# Ranking antibody Fv mutants against a Halorientalis protein

The target was a halobacterial output domain-containing protein from Halorientalis.

Target sequence: MADESISYALVRKVAAEKEVDPAALTPLHDVIDPDALESMFDDTGGSVLRNGHVSFDYEGFTVEIDHERSVSLRANHDDG

Starting Fv, with heavy chain (HC) and light chain (LC) each numbered sequentially: VH: EVTLKESGPALVKPTQTLTLTCTFSGFSLSTNNIAVGWIRQPPGKALEWLANINHNGRKRYNPSLKNRLTISKDTSKNQVVLTMTNMDPVDTATYYCARRDLTAFDVWGQGTMVTVSS VL: DIQMTQSPSSLSASVGDRVTITCLASEDVLNVLAWYQQKPGKAPKLLIYAASTLQSGVPSRFSGSGSGTDYTLTISSLQPEDFATYYCQQQFGTPLTFGGGTKVEIK

Predicted complex (target, then binder):
Amino acid sequence: MADESISYALVRKVAAEKEVDPAALTPLHDVIDPDALESMFDDTGGSVLRNGHVSFDYEGFTVEIDHERSVSLRANHDDG
Amino acid sequence: EVTLKESGPALVKPTQTLTLTCTFSGFSLSTNNIAVGWIRQPPGKALEWLANINHNGRKRYNPSLKNRLTISKDTSKNQVVLTMTNMDPVDTATYYCARRDLTAFDVWGQGTMVTVSS
Amino acid sequence: DIQMTQSPSSLSASVGDRVTITCLASEDVLNVLAWYQQKPGKAPKLLIYAASTLQSGVPSRFSGSGSGTDYTLTISSLQPEDFATYYCQQQFGTPLTFGGGTKVEIK
Repeated sequence: MADESISYALVRKVAAEKEVDPAALTPLHDVIDPDALESMFDDTGGSVLRNGHVSFDYEGFTVEIDHERSVSLRANHDDG
Repeated sequence: EVTLKESGPALVKPTQTLTLTCTFSGFSLSTNNIAVGWIRQPPGKALEWLANINHNGRKRYNPSLKNRLTISKDTSKNQVVLTMTNMDPVDTATYYCARRDLTAFDVWGQGTMVTVSS
Repeated sequence: DIQMTQSPSSLSASVGDRVTITCLASEDVLNVLAWYQQKPGKAPKLLIYAASTLQSGVPSRFSGSGSGTDYTLTISSLQPEDFATYYCQQQFGTPLTFGGGTKVEIK
């Protein structure tokens, strides 16, 4: 039974929210290193986020990922 | 019209450093979702991605070659430069630069053949 | 690394034939997949991006399909200018990886 990587979950969630094909999105690897992101939540390395989360901007959202690998999106558009 | 052209030496000796320049026109590397990448192809073999540099200056390298590659850009000259250290005869290939538009290499240079031989 | 396996590695076909080339990814690439055509001595040319979207200027006899890990390039009626080597490439994950190529030869 394959666990979905954070990168897949993130990209699919953003694509669903924007109602577009994932292939129409800015490549995630243009924004953040996907391997680094995955390794932050890899519990085999003996490191666990201390009740914190990872946050970054992607496709007009603030992406937040908590220590349980839950991905949430907040629209961050305040048009200037 | 979008064009890219590779330039650099045709012959390099083993252990030397290869420097290739991609000179492009008809687009800006400052445009969102645009990148320039380098791809090589040994004679008669498949294509291999080497590196990308995008509009924000973010760089990505093929991990198998990461310690040997450096990519940089000069936006004012419409140039992207690839440096590859410690060349070996197995690195003999045609080297291409290409524009990546969103998620595909939509325009390619003609390629430059680099032979690594003692 | 996401490995791309193309099949067949070569095929022989006649003008007018329907040609199908497959590309299997070792993991889901979320339709971030392109197809290229390369003729001897020439640079690759983009045919299909986003798995199924035809690049501008590419004849409609070319089409792409598939999802997940399984992708297909189809040439509905092979023309003399279509004898070439075809490559798939995924750009979802780094390293960006190409298939091994499929050489389409005249029968």

All structures and outcomes here were computed predictions, and none was checked experimentally.

## HC Asn33Tyr and LC Asn31Arg

Following HC Asn33Tyr and LC Asn31Arg, predicted binding was worse than for the starting Fv, which remained the baseline. HC Asn33 had hydrogen-bonded to target Thr26, and LC Asn31 to target Asp21. The mutant could not be placed reliably, so its contacts were unknown. Arginine can pair with aspartate, but either replacement may have been too long for a site that suited asparagine.

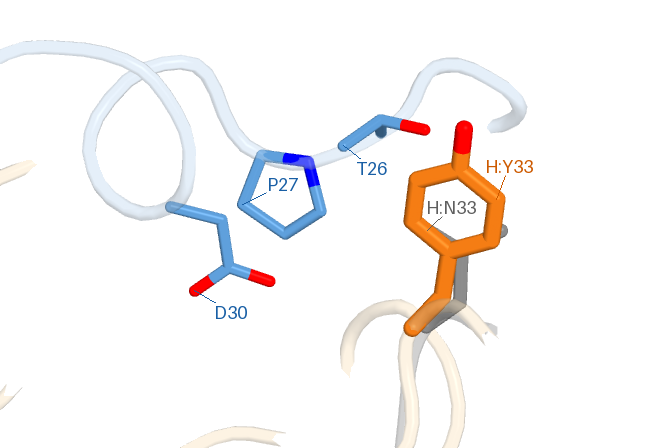
HC Asn33Tyr overlaid on the baseline pose, with the old side chain gray, the new one orange, and target Thr26, Pro27 and Asp30 blue. Each close-up shows one of several predicted models, with close polar atoms joined by dashes; some don't hold up in repeat predictions, and the text doesn't count them.

## LC Leu30Met and LC Gln91Leu

LC Leu30Met with LC Gln91Leu probably impaired binding, going by the prediction. LC Leu30 had nestled among target Tyr8, Val11, Arg12 and Pro22, while the LC Gln91 backbone hydrogen-bonded to target His29. No dependable pose emerged. Flexible methionine may have fitted less snugly, or the new leucine may have shifted its loop.

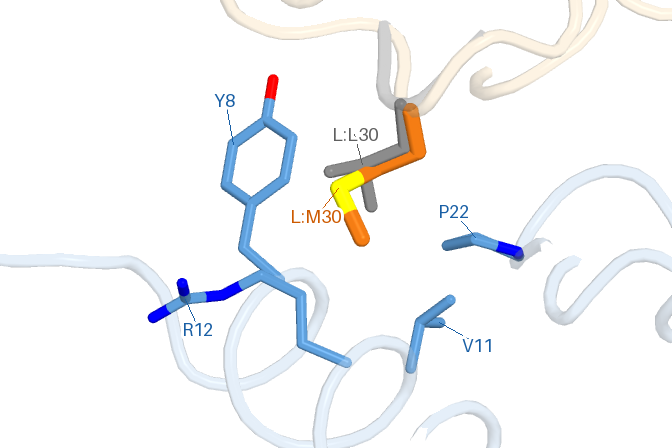
LC Leu30Met overlaid on the baseline pose, beside target Tyr8, Val11, Arg12 and Pro22.

## LC Glu27Ala and LC Phe92His

The mutant carrying LC Glu27Ala and LC Phe92His lost predicted affinity. Both original residues had engaged target Tyr8, the glutamate through a hydrogen bond and the phenylalanine through packing that extended to target Val11. The new arrangement was uncertain, but alanine cannot make that side-chain bond and histidine is more polar than phenylalanine, so either could have hurt.

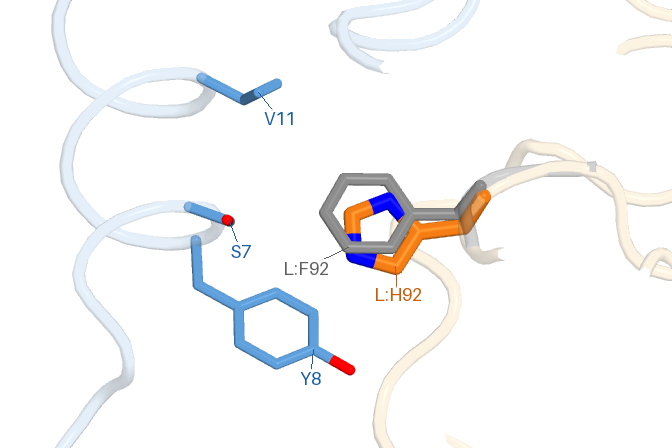
LC Phe92His superimposed on the baseline pose, near target Ser7, Tyr8 and Val11.

## HC His55Trp

After HC His55Trp, the Fv was predicted to bind better, and this mutant became the baseline. The histidine in CDR-H2 had made no consistent contact, whereas tryptophan lay against target Thr26 and Asp30, presumably because its larger ring spanned the gap. Elsewhere, HC Asn56 gained a hydrogen bond to the target Asp30 backbone, HC Thr103 met target Pro27, and LC Asp28 formed a salt bridge with target Arg12.

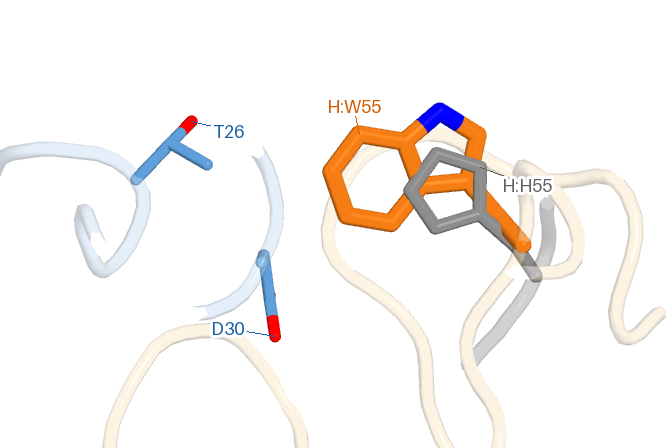
HC His55Trp beside target Thr26 and Asp30.

## HC Leu102Val and LC Leu30Glu

HC Leu102Val plus LC Leu30Glu was expected to impair binding severely. HC Leu102 in CDR-H3 had rested on target Ala24, and LC Leu30 on the patch around target Tyr8 and Val11. The mutant had no trustworthy pose. Valine may have fallen short, and burying glutamate's charge could have been costly even with target Arg12 nearby.

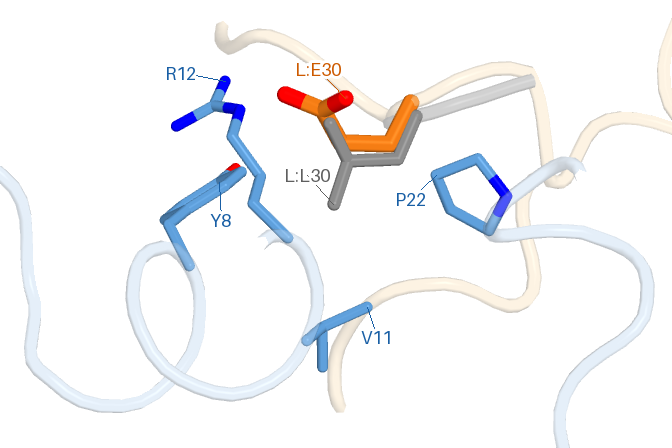
LC Leu30Glu overlaid on the baseline pose, with target Tyr8, Val11, Arg12 and Pro22.

## HC Arg58Gly and LC Ala50Asp

The mutant with HC Arg58Gly and LC Ala50Asp lost much of its predicted affinity. HC Arg58 had leaned on target Val31 and hydrogen-bonded to its backbone, while LC Ala50 only grazed target Ala23. The new contacts were unresolved. Glycine might have loosened CDR-H2, or aspartate might have been repelled by this acidic target.

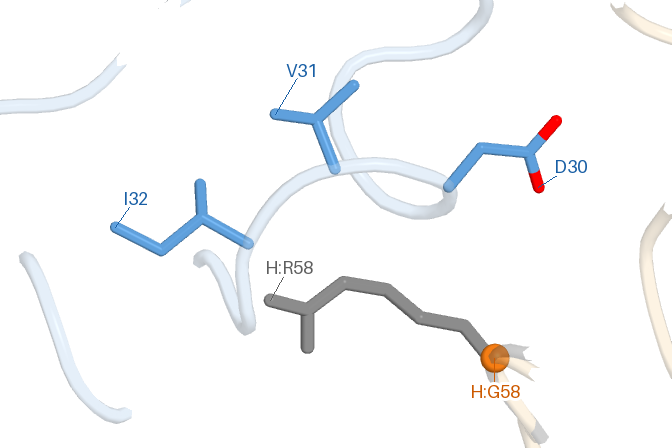
HC Arg58Gly superimposed on the baseline pose, near target Asp30, Val31 and Ile32.

## HC Asn54Gln and LC Leu96Phe

Following HC Asn54Gln and LC Leu96Phe, modelled binding was weaker than the baseline's. Glutamine kept the hydrogen bond to target Asp30 and added packing, and phenylalanine pressed against target His29, which leucine had only brushed. However, HC Leu102, HC Thr103 and LC Thr94 lost their contacts with target Ala24, Pro27 and His29, respectively. The extra bulk may have improved local contact while displacing other parts of the interface.

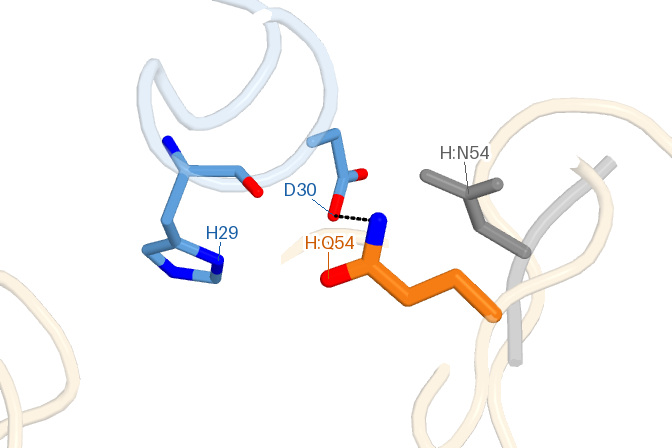
HC Asn54Gln beside target His29 and Asp30.

## HC Leu102Phe and LC Leu30Phe

HC Leu102Phe with LC Leu30Phe was predicted to weaken binding greatly. The HC leucine had covered target Ala24 and the LC leucine the patch around target Tyr8, but the phenylalanines could not be positioned with confidence. Both sites stayed hydrophobic, which suggested that size or shape mattered at one or both.

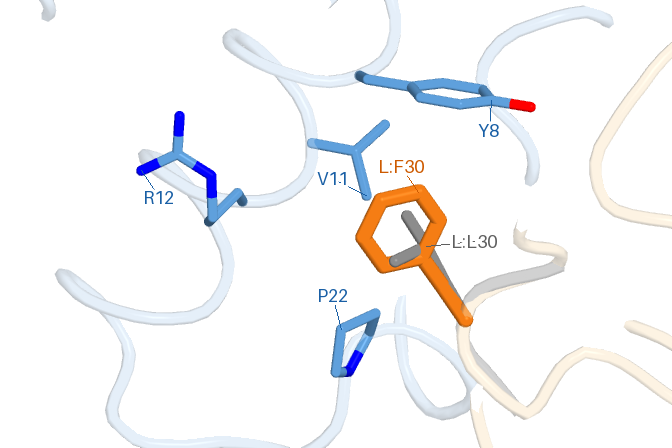
LC Leu30Phe with target Tyr8, Val11, Arg12 and Pro22.

## HC Trp55Asn and LC Leu30Ser

The mutant combining HC Trp55Asn and LC Leu30Ser suffered a large drop in computed affinity. Small polar residues replaced the ring lying on target Thr26 and Asp30 and the leucine beside target Tyr8 and Pro22. No clear binding mode remained, plausibly because both chains had given up packing surface.

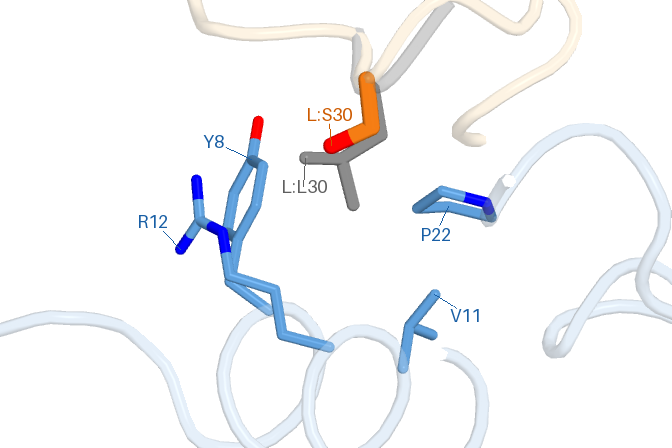
LC Leu30Ser overlaid on the baseline pose, near target Tyr8, Val11, Arg12 and Pro22.

## HC Trp55Tyr and LC Gly93Lys

With HC Trp55Tyr and LC Gly93Lys, the Fv was predicted to bind far worse than the baseline. HC Trp55 had contacted target Thr26 and Asp30, and LC Gly93 had skimmed target His29. The mutant's placement was unreliable. Lysine might have crowded or reshaped CDR-L3, but its effect could not be separated from that of the smaller HC ring.

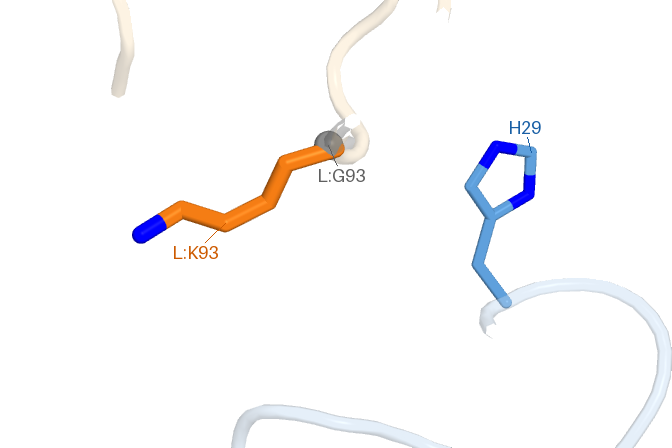
LC Gly93Lys superimposed on the baseline pose, beside target His29.

## LC Asn31Leu and LC Leu96Gln

LC Asn31Leu plus LC Leu96Gln probably reduced binding, as modelled. LC Leu31 sat against target Asp21 without the former hydrogen bond, while LC Gln96 turned a glancing contact with target His29 into a hydrogen bond. HC Thr103 also came away from target Pro27, and LC Thr94 from target His29. The new bond apparently did not offset these losses and a greasy side chain beside a carboxylate.

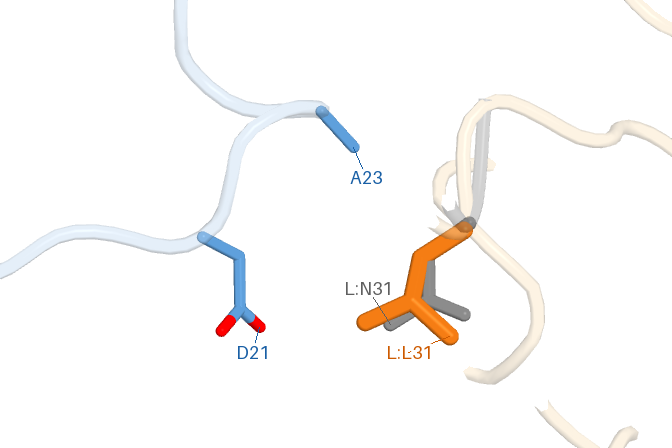
LC Asn31Leu near target Asp21 and Ala23.

## HC Asn54Phe

The HC Asn54Phe mutant lost a great deal of predicted affinity. Asparagine had hydrogen-bonded to target Asp30, which a phenyl ring cannot do, and no convincing complex emerged. As a lone mutation, this pointed directly to a preference for a compact polar residue there.

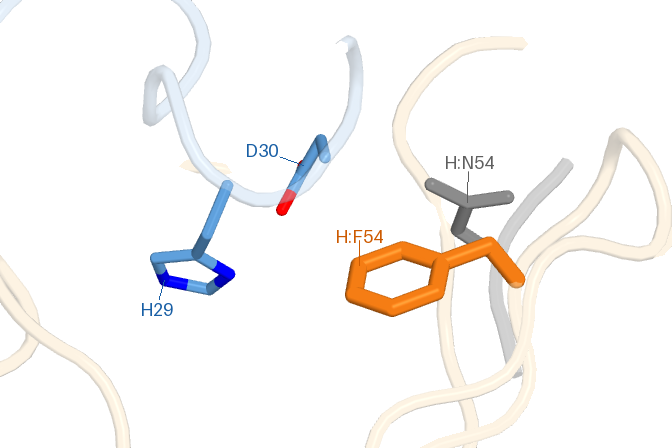
HC Asn54Phe with target His29 and Asp30.

## LC Phe92Leu

Following LC Phe92Leu, computed binding fell far below the baseline's. The CDR-L3 phenylalanine had lain against target Tyr8 and Val11, and with leucine the pose became uncertain. Hydrophobicity alone seemed insufficient, perhaps because this surface called for a broad, flat ring.

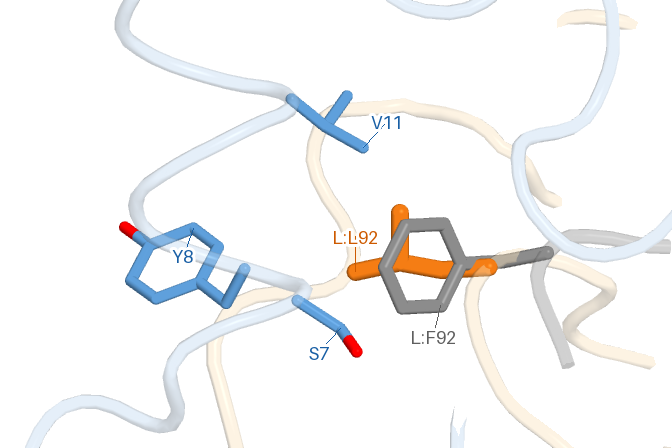
LC Phe92Leu beside target Ser7, Tyr8 and Val11.

## HC Trp55Tyr and HC Arg58Ile

HC Trp55Tyr with HC Arg58Ile was expected to improve binding, and both entered the baseline. Tyrosine only brushed target Thr26 and Asp30, where tryptophan had packed. Isoleucine lacked arginine's hydrogen bond to the target Val31 backbone and lightly touched target His29, Asp30 and Val31. The HC Asn56 bond to target Asp30 and the HC Thr103 contact with target Pro27 also disappeared.

These contacts did not explain the gain. Still, HC Tyr55 was acceptable here, which cast suspicion on LC Gly93Lys in the earlier pairing.

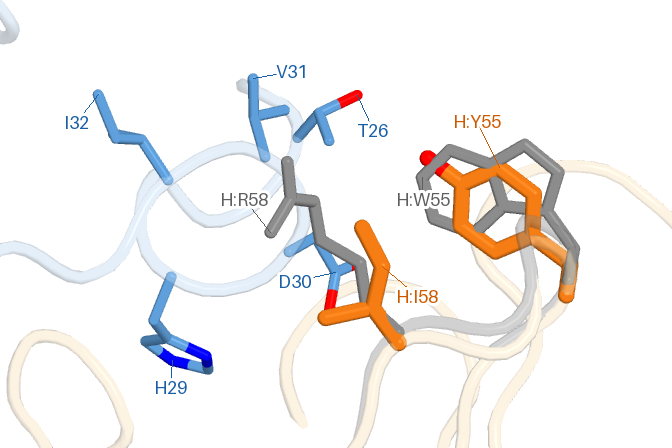
HC Arg58Ile and HC Trp55Tyr with target Thr26, His29, Asp30, Val31 and Ile32.

## LC Asn31Trp and LC Gly93Asn

The mutant bearing LC Asn31Trp and LC Gly93Asn had sharply lower predicted affinity. Tryptophan exchanged the hydrogen bond to target Asp21 for contact with target Pro22. LC Asn93 reached target Pro34, where glycine had no lasting contact, and LC Leu96 settled against target His29, but HC Arg60 lost its bond to the target Ile32 backbone. Added packing seemed a poor substitute for those hydrogen bonds.

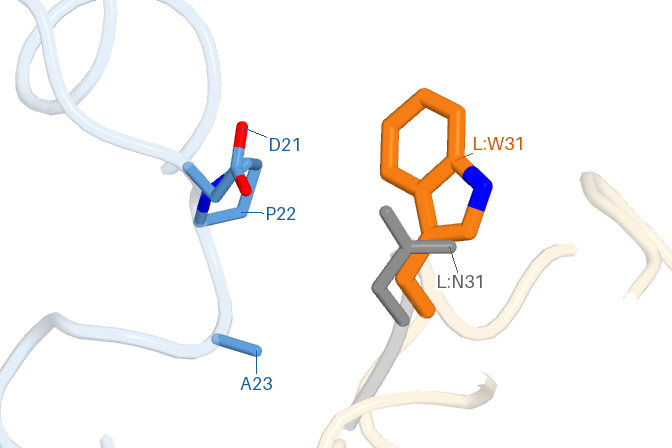
LC Asn31Trp near target Asp21, Pro22 and Ala23.

## HC Asn54Met and LC Leu30Lys

After HC Asn54Met and LC Leu30Lys, the Fv was modelled as binding far worse than the baseline. HC Asn54 had hydrogen-bonded to both the side chain and backbone of target Asp30, and LC Leu30 had occupied the patch around target Tyr8. Without a reliable pose, the loss of the amide and the charge on a largely nonpolar surface were both plausible causes.

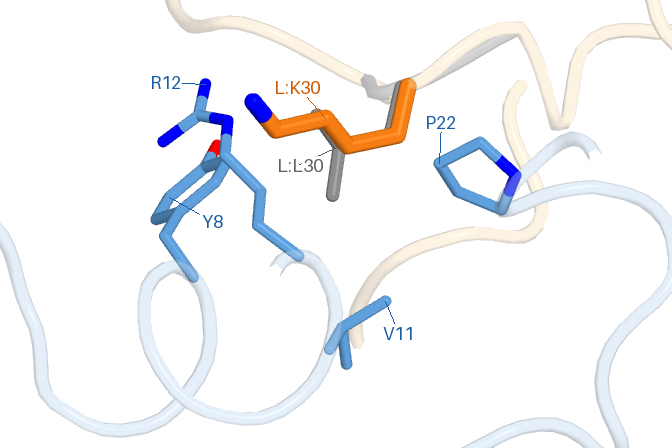
LC Leu30Lys overlaid on the baseline pose, with target Tyr8, Val11, Arg12 and Pro22.

## LC Phe92Trp and LC Gly93Met

LC Phe92Trp plus LC Gly93Met probably strengthened binding, according to the prediction, and both joined the baseline. Tryptophan kept phenylalanine's contacts with target Tyr8 and Val11, extended to target Ser7 and hydrogen-bonded to target Tyr8. Methionine, unlike glycine, reached target Pro34. LC Leu96 gained contact with target His29, although LC Leu30 lost target Val11. The larger ring with its NH donor, the nonpolar contact with proline, or both could have been responsible.

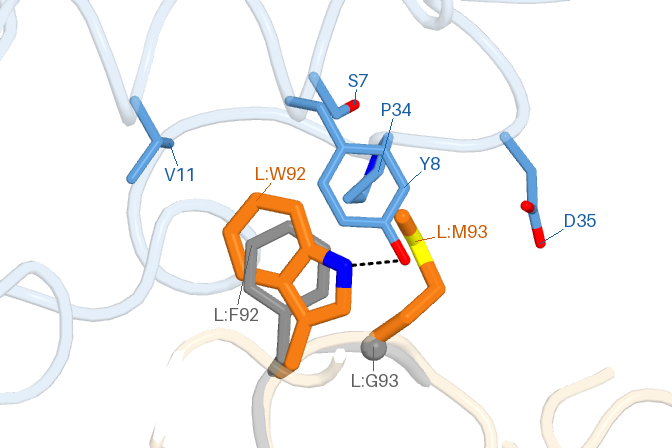
LC Phe92Trp and LC Gly93Met with target Ser7, Tyr8, Val11, Pro34 and Asp35.

## HC Asn54Tyr

The HC Asn54Tyr mutant showed a steep loss of predicted affinity. Asparagine had held target Asp30 through packing and hydrogen bonds, whereas tyrosine gave no well-defined pose. Its hydroxyl can donate a hydrogen bond, but likely sat too far out on a bulky ring to replace the amide.

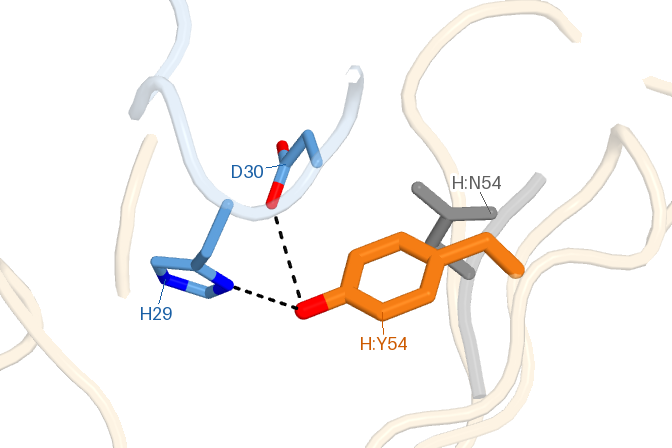
HC Asn54Tyr beside target His29 and Asp30.

## The top-ranked design and what the predictions favored

The best design carried HC His55Tyr, HC Arg58Ile, LC Phe92Trp and LC Gly93Met relative to the start. It ranked far above the starting Fv, and its interface was predicted with moderate confidence.

Final sequence: VH: EVTLKESGPALVKPTQTLTLTCTFSGFSLSTNNIAVGWIRQPPGKALEWLANINYNGIKRYNPSLKNRLTISKDTSKNQVVLTMTNMDPVDTATYYCARRDLTAFDVWGQGTMVTVSS VL: DIQMTQSPSSLSASVGDRVTITCLASEDVLNVLAWYQQKPGKAPKLLIYAASTLQSGVPSRFSGSGSGTDYTLTISSLQPEDFATYYCQQQWMTPLTFGGGTKVEIK

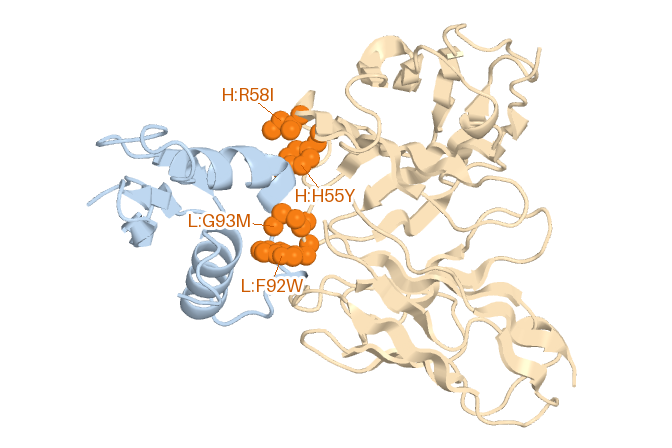
The final complex, with the target pale blue, the Fv pale orange, and side chains that differ from the start as orange spheres.

On the target helix bearing Ser7, Tyr8 and Val11, the predictions favored a large aromatic at LC position 92, with tryptophan doing best alongside LC Met93 on target Pro34. LC Glu27, Asp28 and Leu30 also engaged target Tyr8. Every mutant replacing LC Leu30 ranked lower, though each carried a second mutation.

Around target Asp30, they favored the short amide of HC Asn54, accompanied by a salt bridge from HC Arg100 and packing from the HC Tyr55 and Ile58 pair. The best design also kept hydrogen bonds from HC Asn33 to target Thr26, LC Asn31 to target Asp21, and HC Arg60 to the target backbone, along with HC Leu102 on target Ala24.

The clearest things to avoid were aromatics at HC position 54 and leucine at LC position 92. Less directly, the predictions for paired mutations argued against charge at LC position 30, larger or nonpolar residues at LC position 31, and resizing HC Leu102.